Target, a PARP-type domain-containing protein from a Candidatus Rokubacteria bacterium: MDEDVARQLIHQKLHEGRLPRSRAVDIWVAPGDGQVCDGCGTAIARKQQIVWGIATRDRTSLQFHEDCFQIWDAERLVLAPREPDGGKSPA

Starting design, an 86-residue minibinder: PSRRVRNNLSVIKRYLRFLIEEGRPEYRERVRVFREAIRAIEEGASREELERVLEKLIDLLDRFPTDNSLFFYIAISAIREMIREQ

Backbone model:
Amino acid sequence: MDEDVARQLIHQKLHEGRLPRSRAVDIWVAPGDGQVCDGCGTAIARKQQIVWGIATRDRTSLQFHEDCFQIWDAERLVLAPREPDGGKSPA
Amino acid sequence: PSRRVRNNLSVIKRYLRFLIEEGRPEYRERVRVFREAIRAIEEGASREELERVLEKLIDLLDRFPTDNSLFFYIAISAIREMIREQ
């Protein structure tokens, strides 16, 4: 998936509340095995890495391509109108 | 170390190699802390040493809001798991 398309999808999902805005913890990596990326909605292939995380406030499991995780992590900080004062937590 | 710690470790090592190859002065402290984290994981450091490394990683994450924050989270998660196994 094109990076600009993935960013737009992730941005929209964040805006719609379909992705959490809270920080992820328990971040693990592994080879993909066809899992669907929560960011761009396409499969995470065996030659790709999957990133697993749990959002702190929602306790929602997340799975992403490496690139999509980084996009989500950056975009959630920019789109903090639901989180007062753009709260930041240490890891 | 568990399978998921070993997977995270391999990614941390890749990041360390990138940092060294870039050779930027602002990466010097980051290189040192990531070397320390890798050593602590590979050698099965004491709980006390793992906690010191964890504090250093969190401090770096707070001070360097880079586009590579993923690698700090990957390292932090691995160190926490090592502590949990103590």

The site on the target joins a strand and its neighbouring loop, around Ile27, Trp28 and Val29, to a helix bearing Glu66, Phe69, Gln70 and Asp73. The binder meets it with helices 1 and 4. All structures and binding effects described here are computational predictions, not measurements.

Each variant is made from, and compared with, the best design so far, called the parent sequence. Target residues are always identified as such; all others belong to the binder.

## Variant 1: R14N and L70Q

With R14N and L70Q, predicted affinity is much lower, and no reliable binding pose emerges. In the parent sequence, Arg14 in helix 1 forms a salt bridge with target Glu66, while Leu70 in helix 4 rests against target Val51, Phe69 and Gln70. Asparagine lacks the charge and glutamine brings polarity to a largely greasy patch, so either could be responsible.

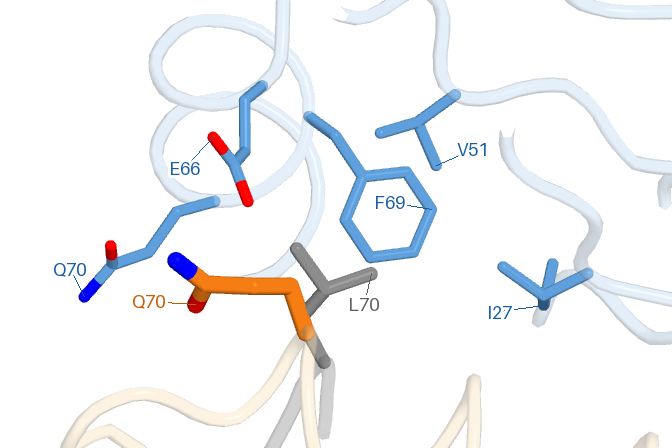
L70Q beside target Val51, Phe69 and Gln70, with the old side chain gray, the new one orange and the target's residues blue. Throughout, dashed lines are the polar contacts of just the one model drawn; the text goes by what most predictions agree on, which may be fewer bonds.

## Variant 2: D67Y and A78E

D67Y with A78E is predicted to be very damaging. Loop residue Asp67 only grazes target Gln70, whereas Tyr67 hydrogen-bonds to target Glu3 in a shifted pose. Glu78 loses alanine's light touch on target Trp28. Asn7 gains hydrogen bonds, but Asn8 loses its bond to the target Ile27 backbone, and Val5 and Ser77 leave target Trp28. The new bonds apparently cannot make up for this.

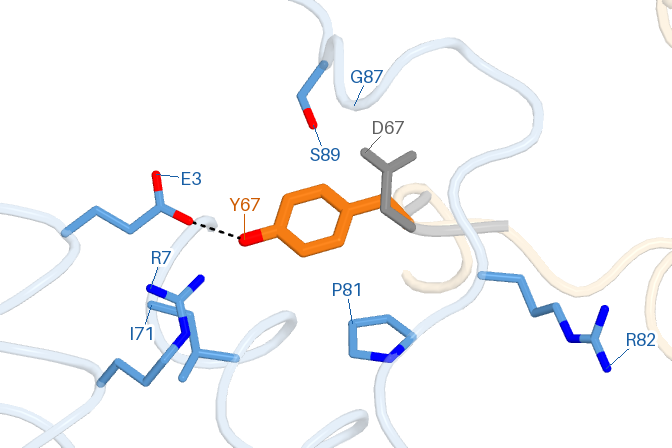
D67Y near target Glu3, with the old binder laid onto the new pose.

## Variant 3: R4M and F71Y

The variant carrying R4M and F71Y is predicted to bind better and becomes the parent sequence. Met4 in helix 1 lies against target Trp28, as arginine did. Phe71 in helix 4 had no lasting target contact, while Tyr71 brushes target Glu66 and Gln70. Its hydroxyl may suit those polar neighbours, though the two effects cannot be separated.

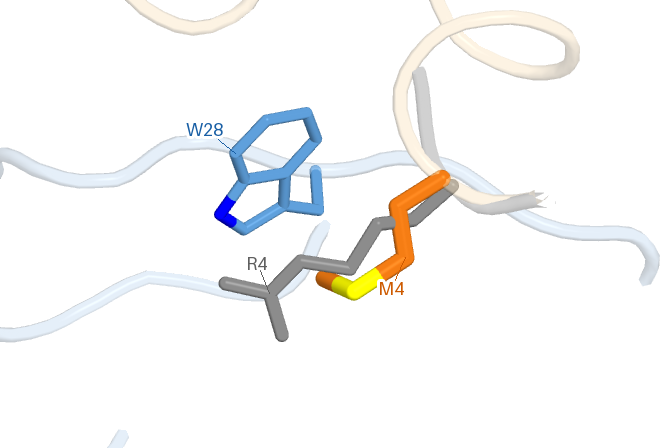
R4M next to target Trp28.

## Variant 4: V5L and N8M

Combining V5L and N8M in helix 1 gives what is expected to be a much weaker binder. Leu5 loses valine's contact with target Trp28. Met8 still touches that ring, but cannot reproduce the hydrogen bonds from Asn8 to the backbone of target Ile27 and Val29. An exposed strand edge offers polar backbone groups, which a hydrophobic side chain probably leaves unsatisfied.

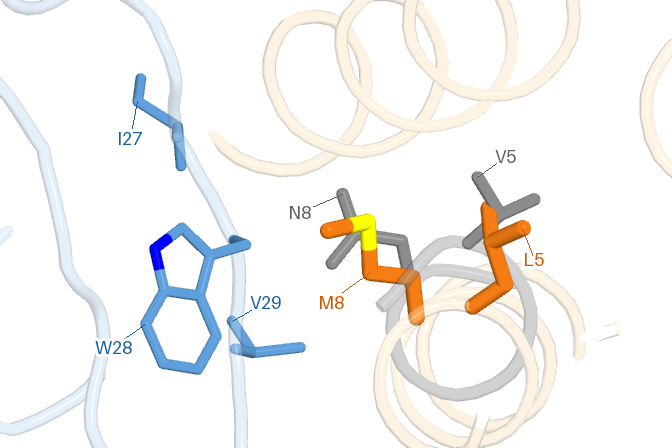
N8M and V5L alongside target Ile27, Trp28 and Val29.

## Variant 5: M4V and R14M

M4V and R14M together are predicted to bind far more weakly. Val4 keeps contact with target Trp28, although neighbouring Val5 loses it. Uncharged Met14 gives up the salt bridge to target Glu66, a plausible cost that a salt bridge gained between Arg84 and target Asp26 does not appear to offset.

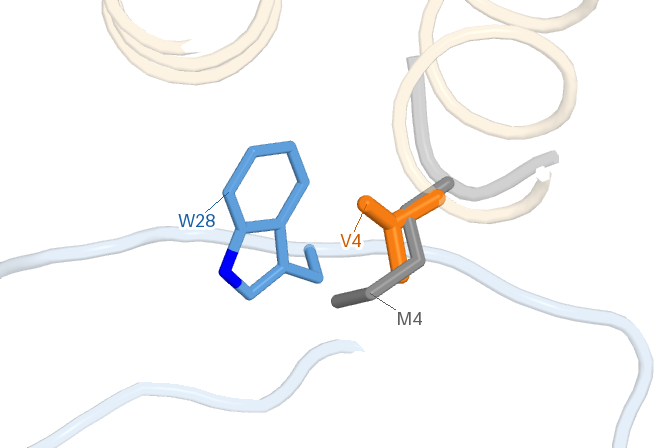
M4V beside target Trp28.

## Variant 6: V5I and L70F

Predicted affinity is lower with V5I and L70F. Ile5 still meets target Trp28, and Phe70 touches the same target residues as leucine: Val51, Glu66, Phe69 and Gln70. However, Ile74 loses contact with target Val29. The bulkier ring may disturb the local fit, but the contacts offer no firm explanation.

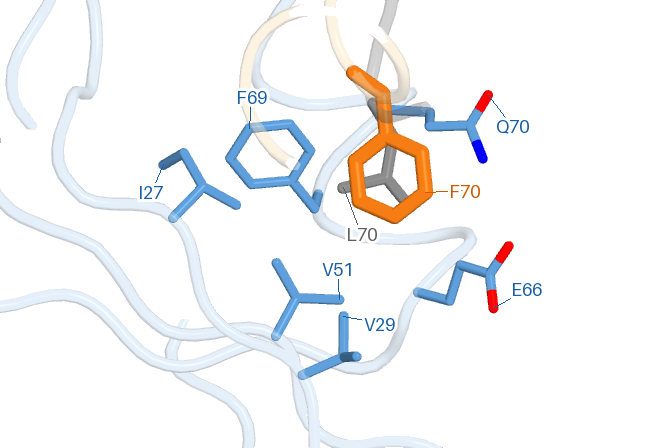
L70F among target Val51, Glu66, Phe69 and Gln70.

## Variant 7: V5F and N8H

The pair V5F and N8H is predicted to bind much worse. Both rings touch target Trp28, and His8 keeps the hydrogen bond to the target Ile27 backbone, but not the one to target Val29. Val11 also parts from target Val29, and Ser77 and Glu81 from target Trp28, suggesting that the added bulk holds both helices off the strand.

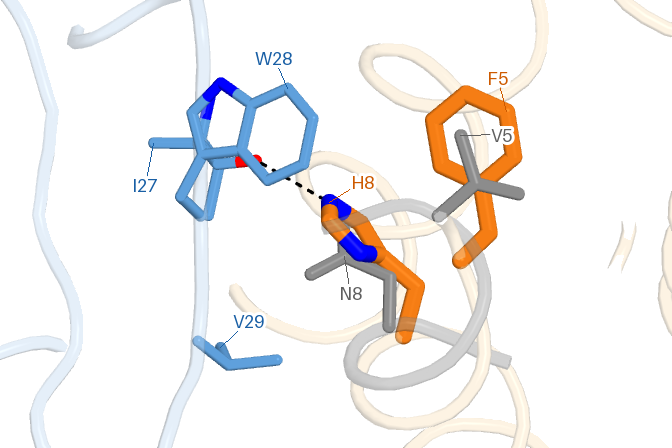
N8H and V5F beside target Ile27, Trp28 and Val29.

## Variant 8: G23N and I74V

G23N with I74V is predicted to be advantageous, and both pass into the parent sequence. Loop position 23 has no lasting target contact as either residue. In helix 4, Ile74 pressed against target Val29, while the shorter Val74 only skims target Ile27 and Val29. Trimming may ease crowding, but the contacts do not explain the gain.

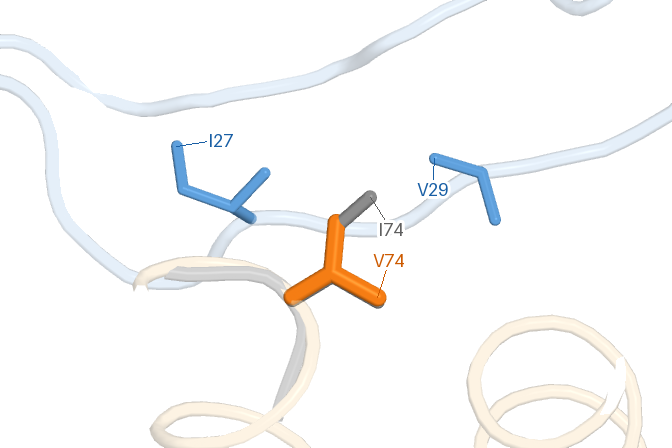
I74V near target Ile27 and Val29.

## Variant 9: N8M and S77G

Introducing N8M and S77G leaves predicted affinity much lower. Met8 again lacks asparagine's bonds to the target backbone. Gly77 in helix 4 loses serine's hydrogen bond to the target Ile27 backbone and its packing against target Ile27 and Trp28. The pose shifts, and Val5, Val11 and Glu81 lose their contacts, as though both helices had lost their anchors.

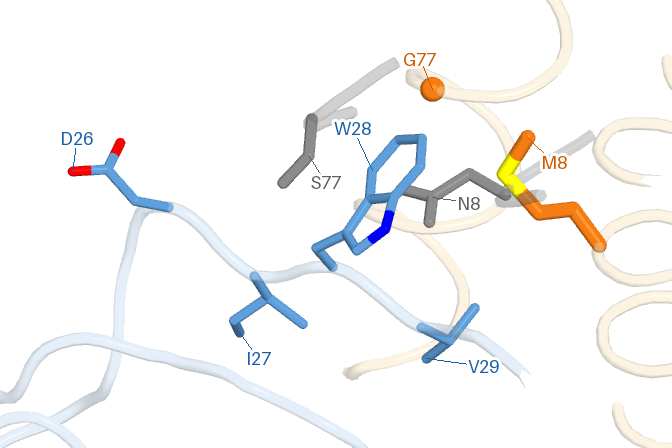
N8M and S77G along target Asp26, Ile27, Trp28 and Val29.

## Variant 10: P65E and A78G

With P65E and A78G, the design is expected to be a weaker binder. Loop residue Pro65 lightly touches target Asp73 and Leu77, which Glu65 does not, while Gly78 grazes target Trp28 much as alanine did. So little changes at the interface that the cause may be flexibility: proline stiffens loops, and glycine tends to destabilize helices.

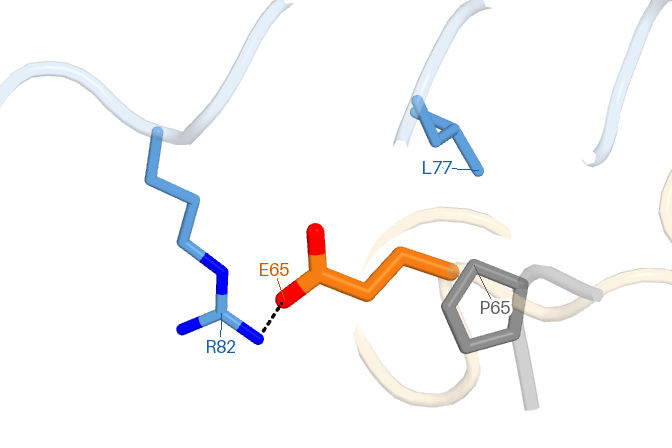
P65E with target Leu77 and Arg82.

## Variant 11: M4V and Y73F

M4V plus Y73F is predicted to be strongly damaging. As in variant 5, Val4 touches target Trp28 while Val5 loses it. In helix 4, Tyr73 lies against target Ile27 and Phe69, whereas Phe73 lies against target Arg23 and Ile27. Removing the hydroxyl may reposition the ring, though a β-branched valine in helix 1 could also be the problem.

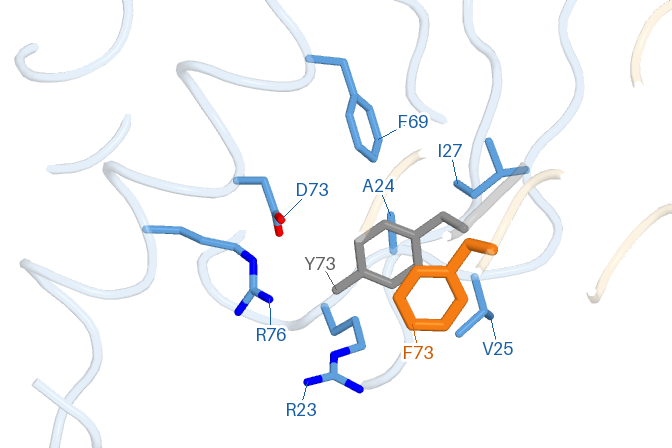
Y73F among target Arg23, Ile27 and Phe69.

## Variant 12: L70I and A78W

The L70I and A78W variant is predicted to bind far worse, with no dependable pose to inspect. Isoleucine branches closer to the backbone and may fit leucine's place against target Val51 and Phe69 poorly. Equally, tryptophan may be too large where Ala78 already grazes target Trp28.

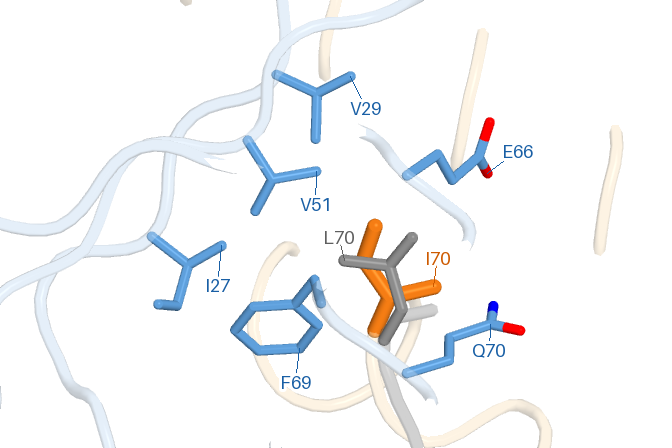
L70I near target Val51, Glu66, Phe69 and Gln70.

## Variant 13: R14H and E81D

R14H and E81D yield a design predicted to bind more weakly. Asp81 in helix 4 retains glutamate's contact with target Trp28. His14, shorter than arginine and mostly neutral, loses the salt bridge to target Glu66, which makes it the likelier cause.

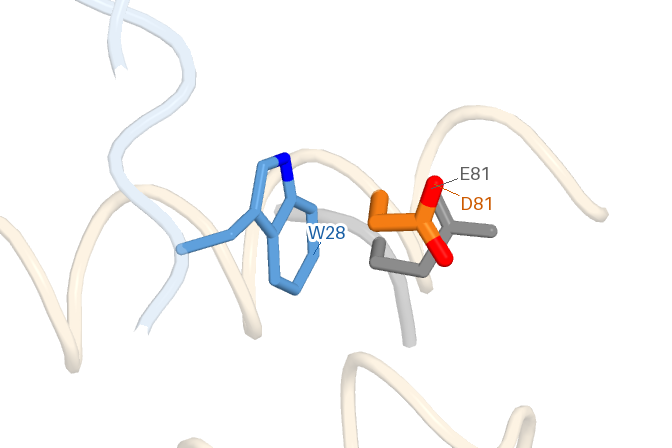
E81D beside target Trp28.

## Variant 14: M4R and T66G

Predicted affinity is higher with M4R and T66G, making this the parent sequence. The restored Arg4 rests on target Trp28, as methionine did. Loop residue Thr66 brushed target Ala74 and Leu77, and Gly66 also reaches target Asp73. Meanwhile, Tyr73 gains hydrogen bonds to target Asp73 and Arg76. Glycine may let the loop settle closer, although neither change is tested alone.

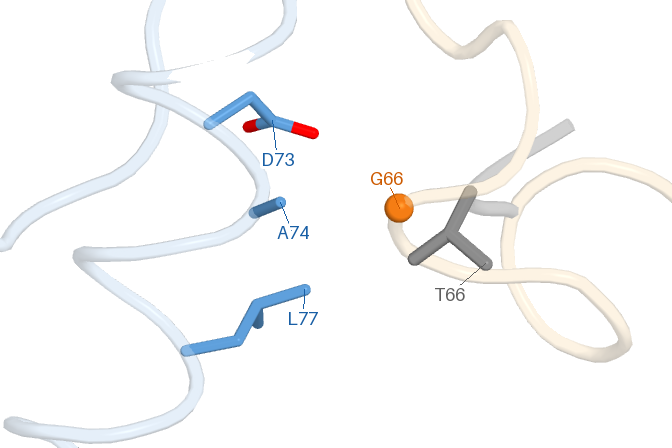
T66G near target Asp73, Ala74 and Leu77.

## Variant 15: R4L and I58V

R4L with I58V is predicted to be tolerated, with about the same affinity, so the parent sequence stays. Leu4 keeps the contact with target Trp28 and adds target Trp52, while Val5 loses target Trp28. Position 58 in helix 3 stays clear of the target. Position 4 seems to need packing more than charge.

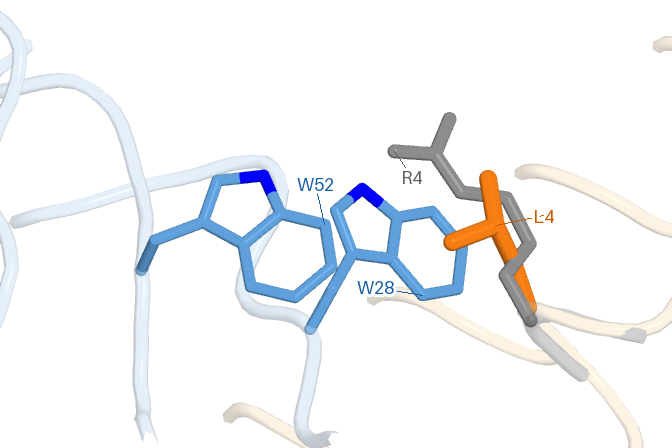
R4L with target Trp28 and Trp52.

## Variant 16: R4Y and S69D

After R4Y and S69D, the design is expected to be a far weaker binder. Tyr4 maintains contact with target Trp28. Ser69 in helix 4 hydrogen-bonded to target Asp73, but Asp69 places a negative charge beside that carboxylate. Repulsion probably loosens the region, where backbone hydrogen bonds to target Gln70 and the bond from Tyr73 to target Arg76 disappear.

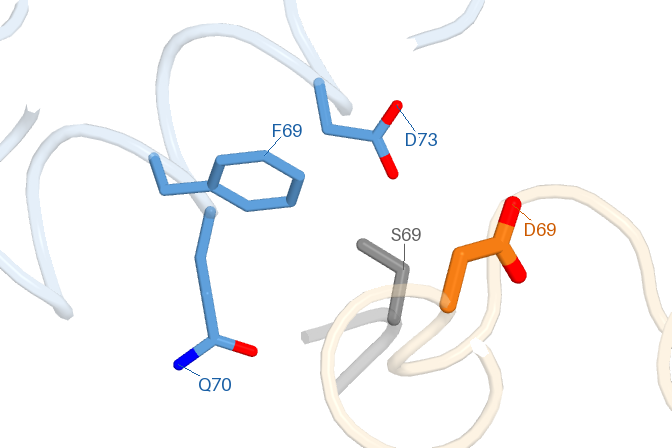
S69D beside target Phe69, Gln70 and Asp73.

## Variant 17: S69G and Y73H

S69G combined with Y73H is predicted to bind worse. Gly69 loses serine's hydrogen bonds to target Gln70 and Asp73. His73 still touches target Ile27, but lacks tyrosine's packing against target Phe69 and its bonds to target Asp73 and Arg76. Both lost hydroxyls plausibly matter.

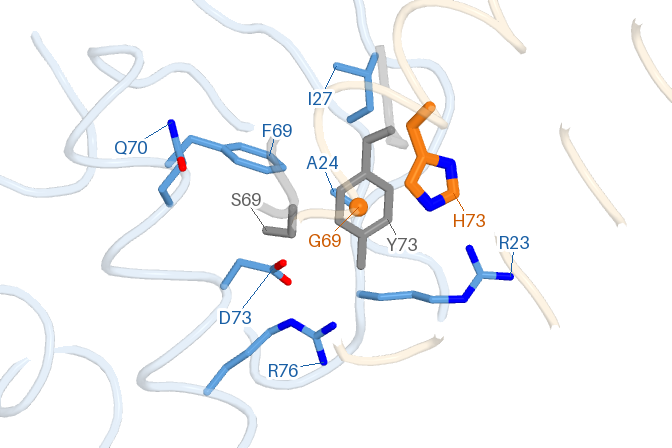
Y73H and S69G near target Ile27, Phe69, Gln70, Asp73 and Arg76.

## Variant 18: N68Y and S77I

For N68Y with S77I, predicted affinity is far lower, and the pose is uncertain. Loop residue Asn68 only grazed target Gln70, whereas Ser77 nestled against target Asp26, Ile27 and Trp28. Isoleucine is bulkier and cannot supply serine's hydrogen bond to the target backbone, though Tyr68 may contribute too.

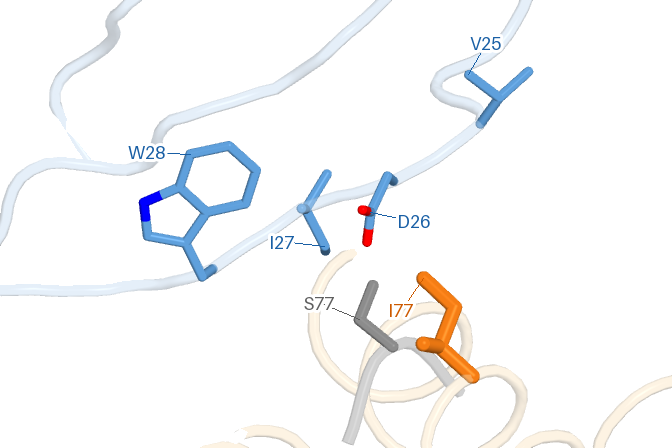
S77I beside target Asp26, Ile27 and Trp28.

## What this target wants

The best design is variant 14: PSRRVRNNLSVIKRYLRFLIEENRPEYRERVRVFREAIRAIEEGASREELERVLEKLIDLLDRFPGDNSLYFYVAISAIREMIREQ

It differs from the start by G23N, T66G, F71Y and I74V, and is predicted to bind much more tightly, with a confidently modelled interface.

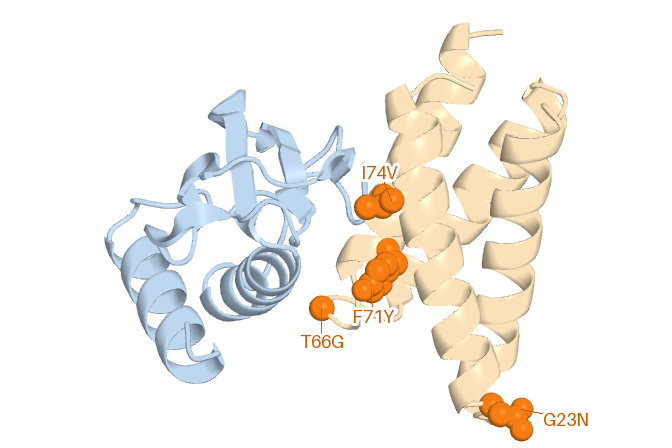
The final complex, with the target pale blue, the binder pale orange and the side chains that differ from the start as orange spheres.

Because changes come in pairs, preferences at single positions are inferences. Along the target strand, the predictions favor compact polar side chains, Asn8 and Ser77, that hydrogen-bond to the backbone. Around them, Val5, Glu81 and an arginine, methionine or leucine at position 4 cover target Trp28, while Asn7 and Val11 meet target Val29.

Along the target helix, they favor the long, positive Arg14 opposite target Glu66, hydrophobic Leu70 against target Val51 and Phe69, and the hydroxyls of Ser69 and Tyr73 near target Asp73. The predicted gains accompany modest changes around these anchors.

The predictions argue against removing the charge at position 14, putting an acid at position 69, reshaping Leu70, replacing the hydrogen-bonding anchors, or adding bulk at positions 5, 8, 77 and 78.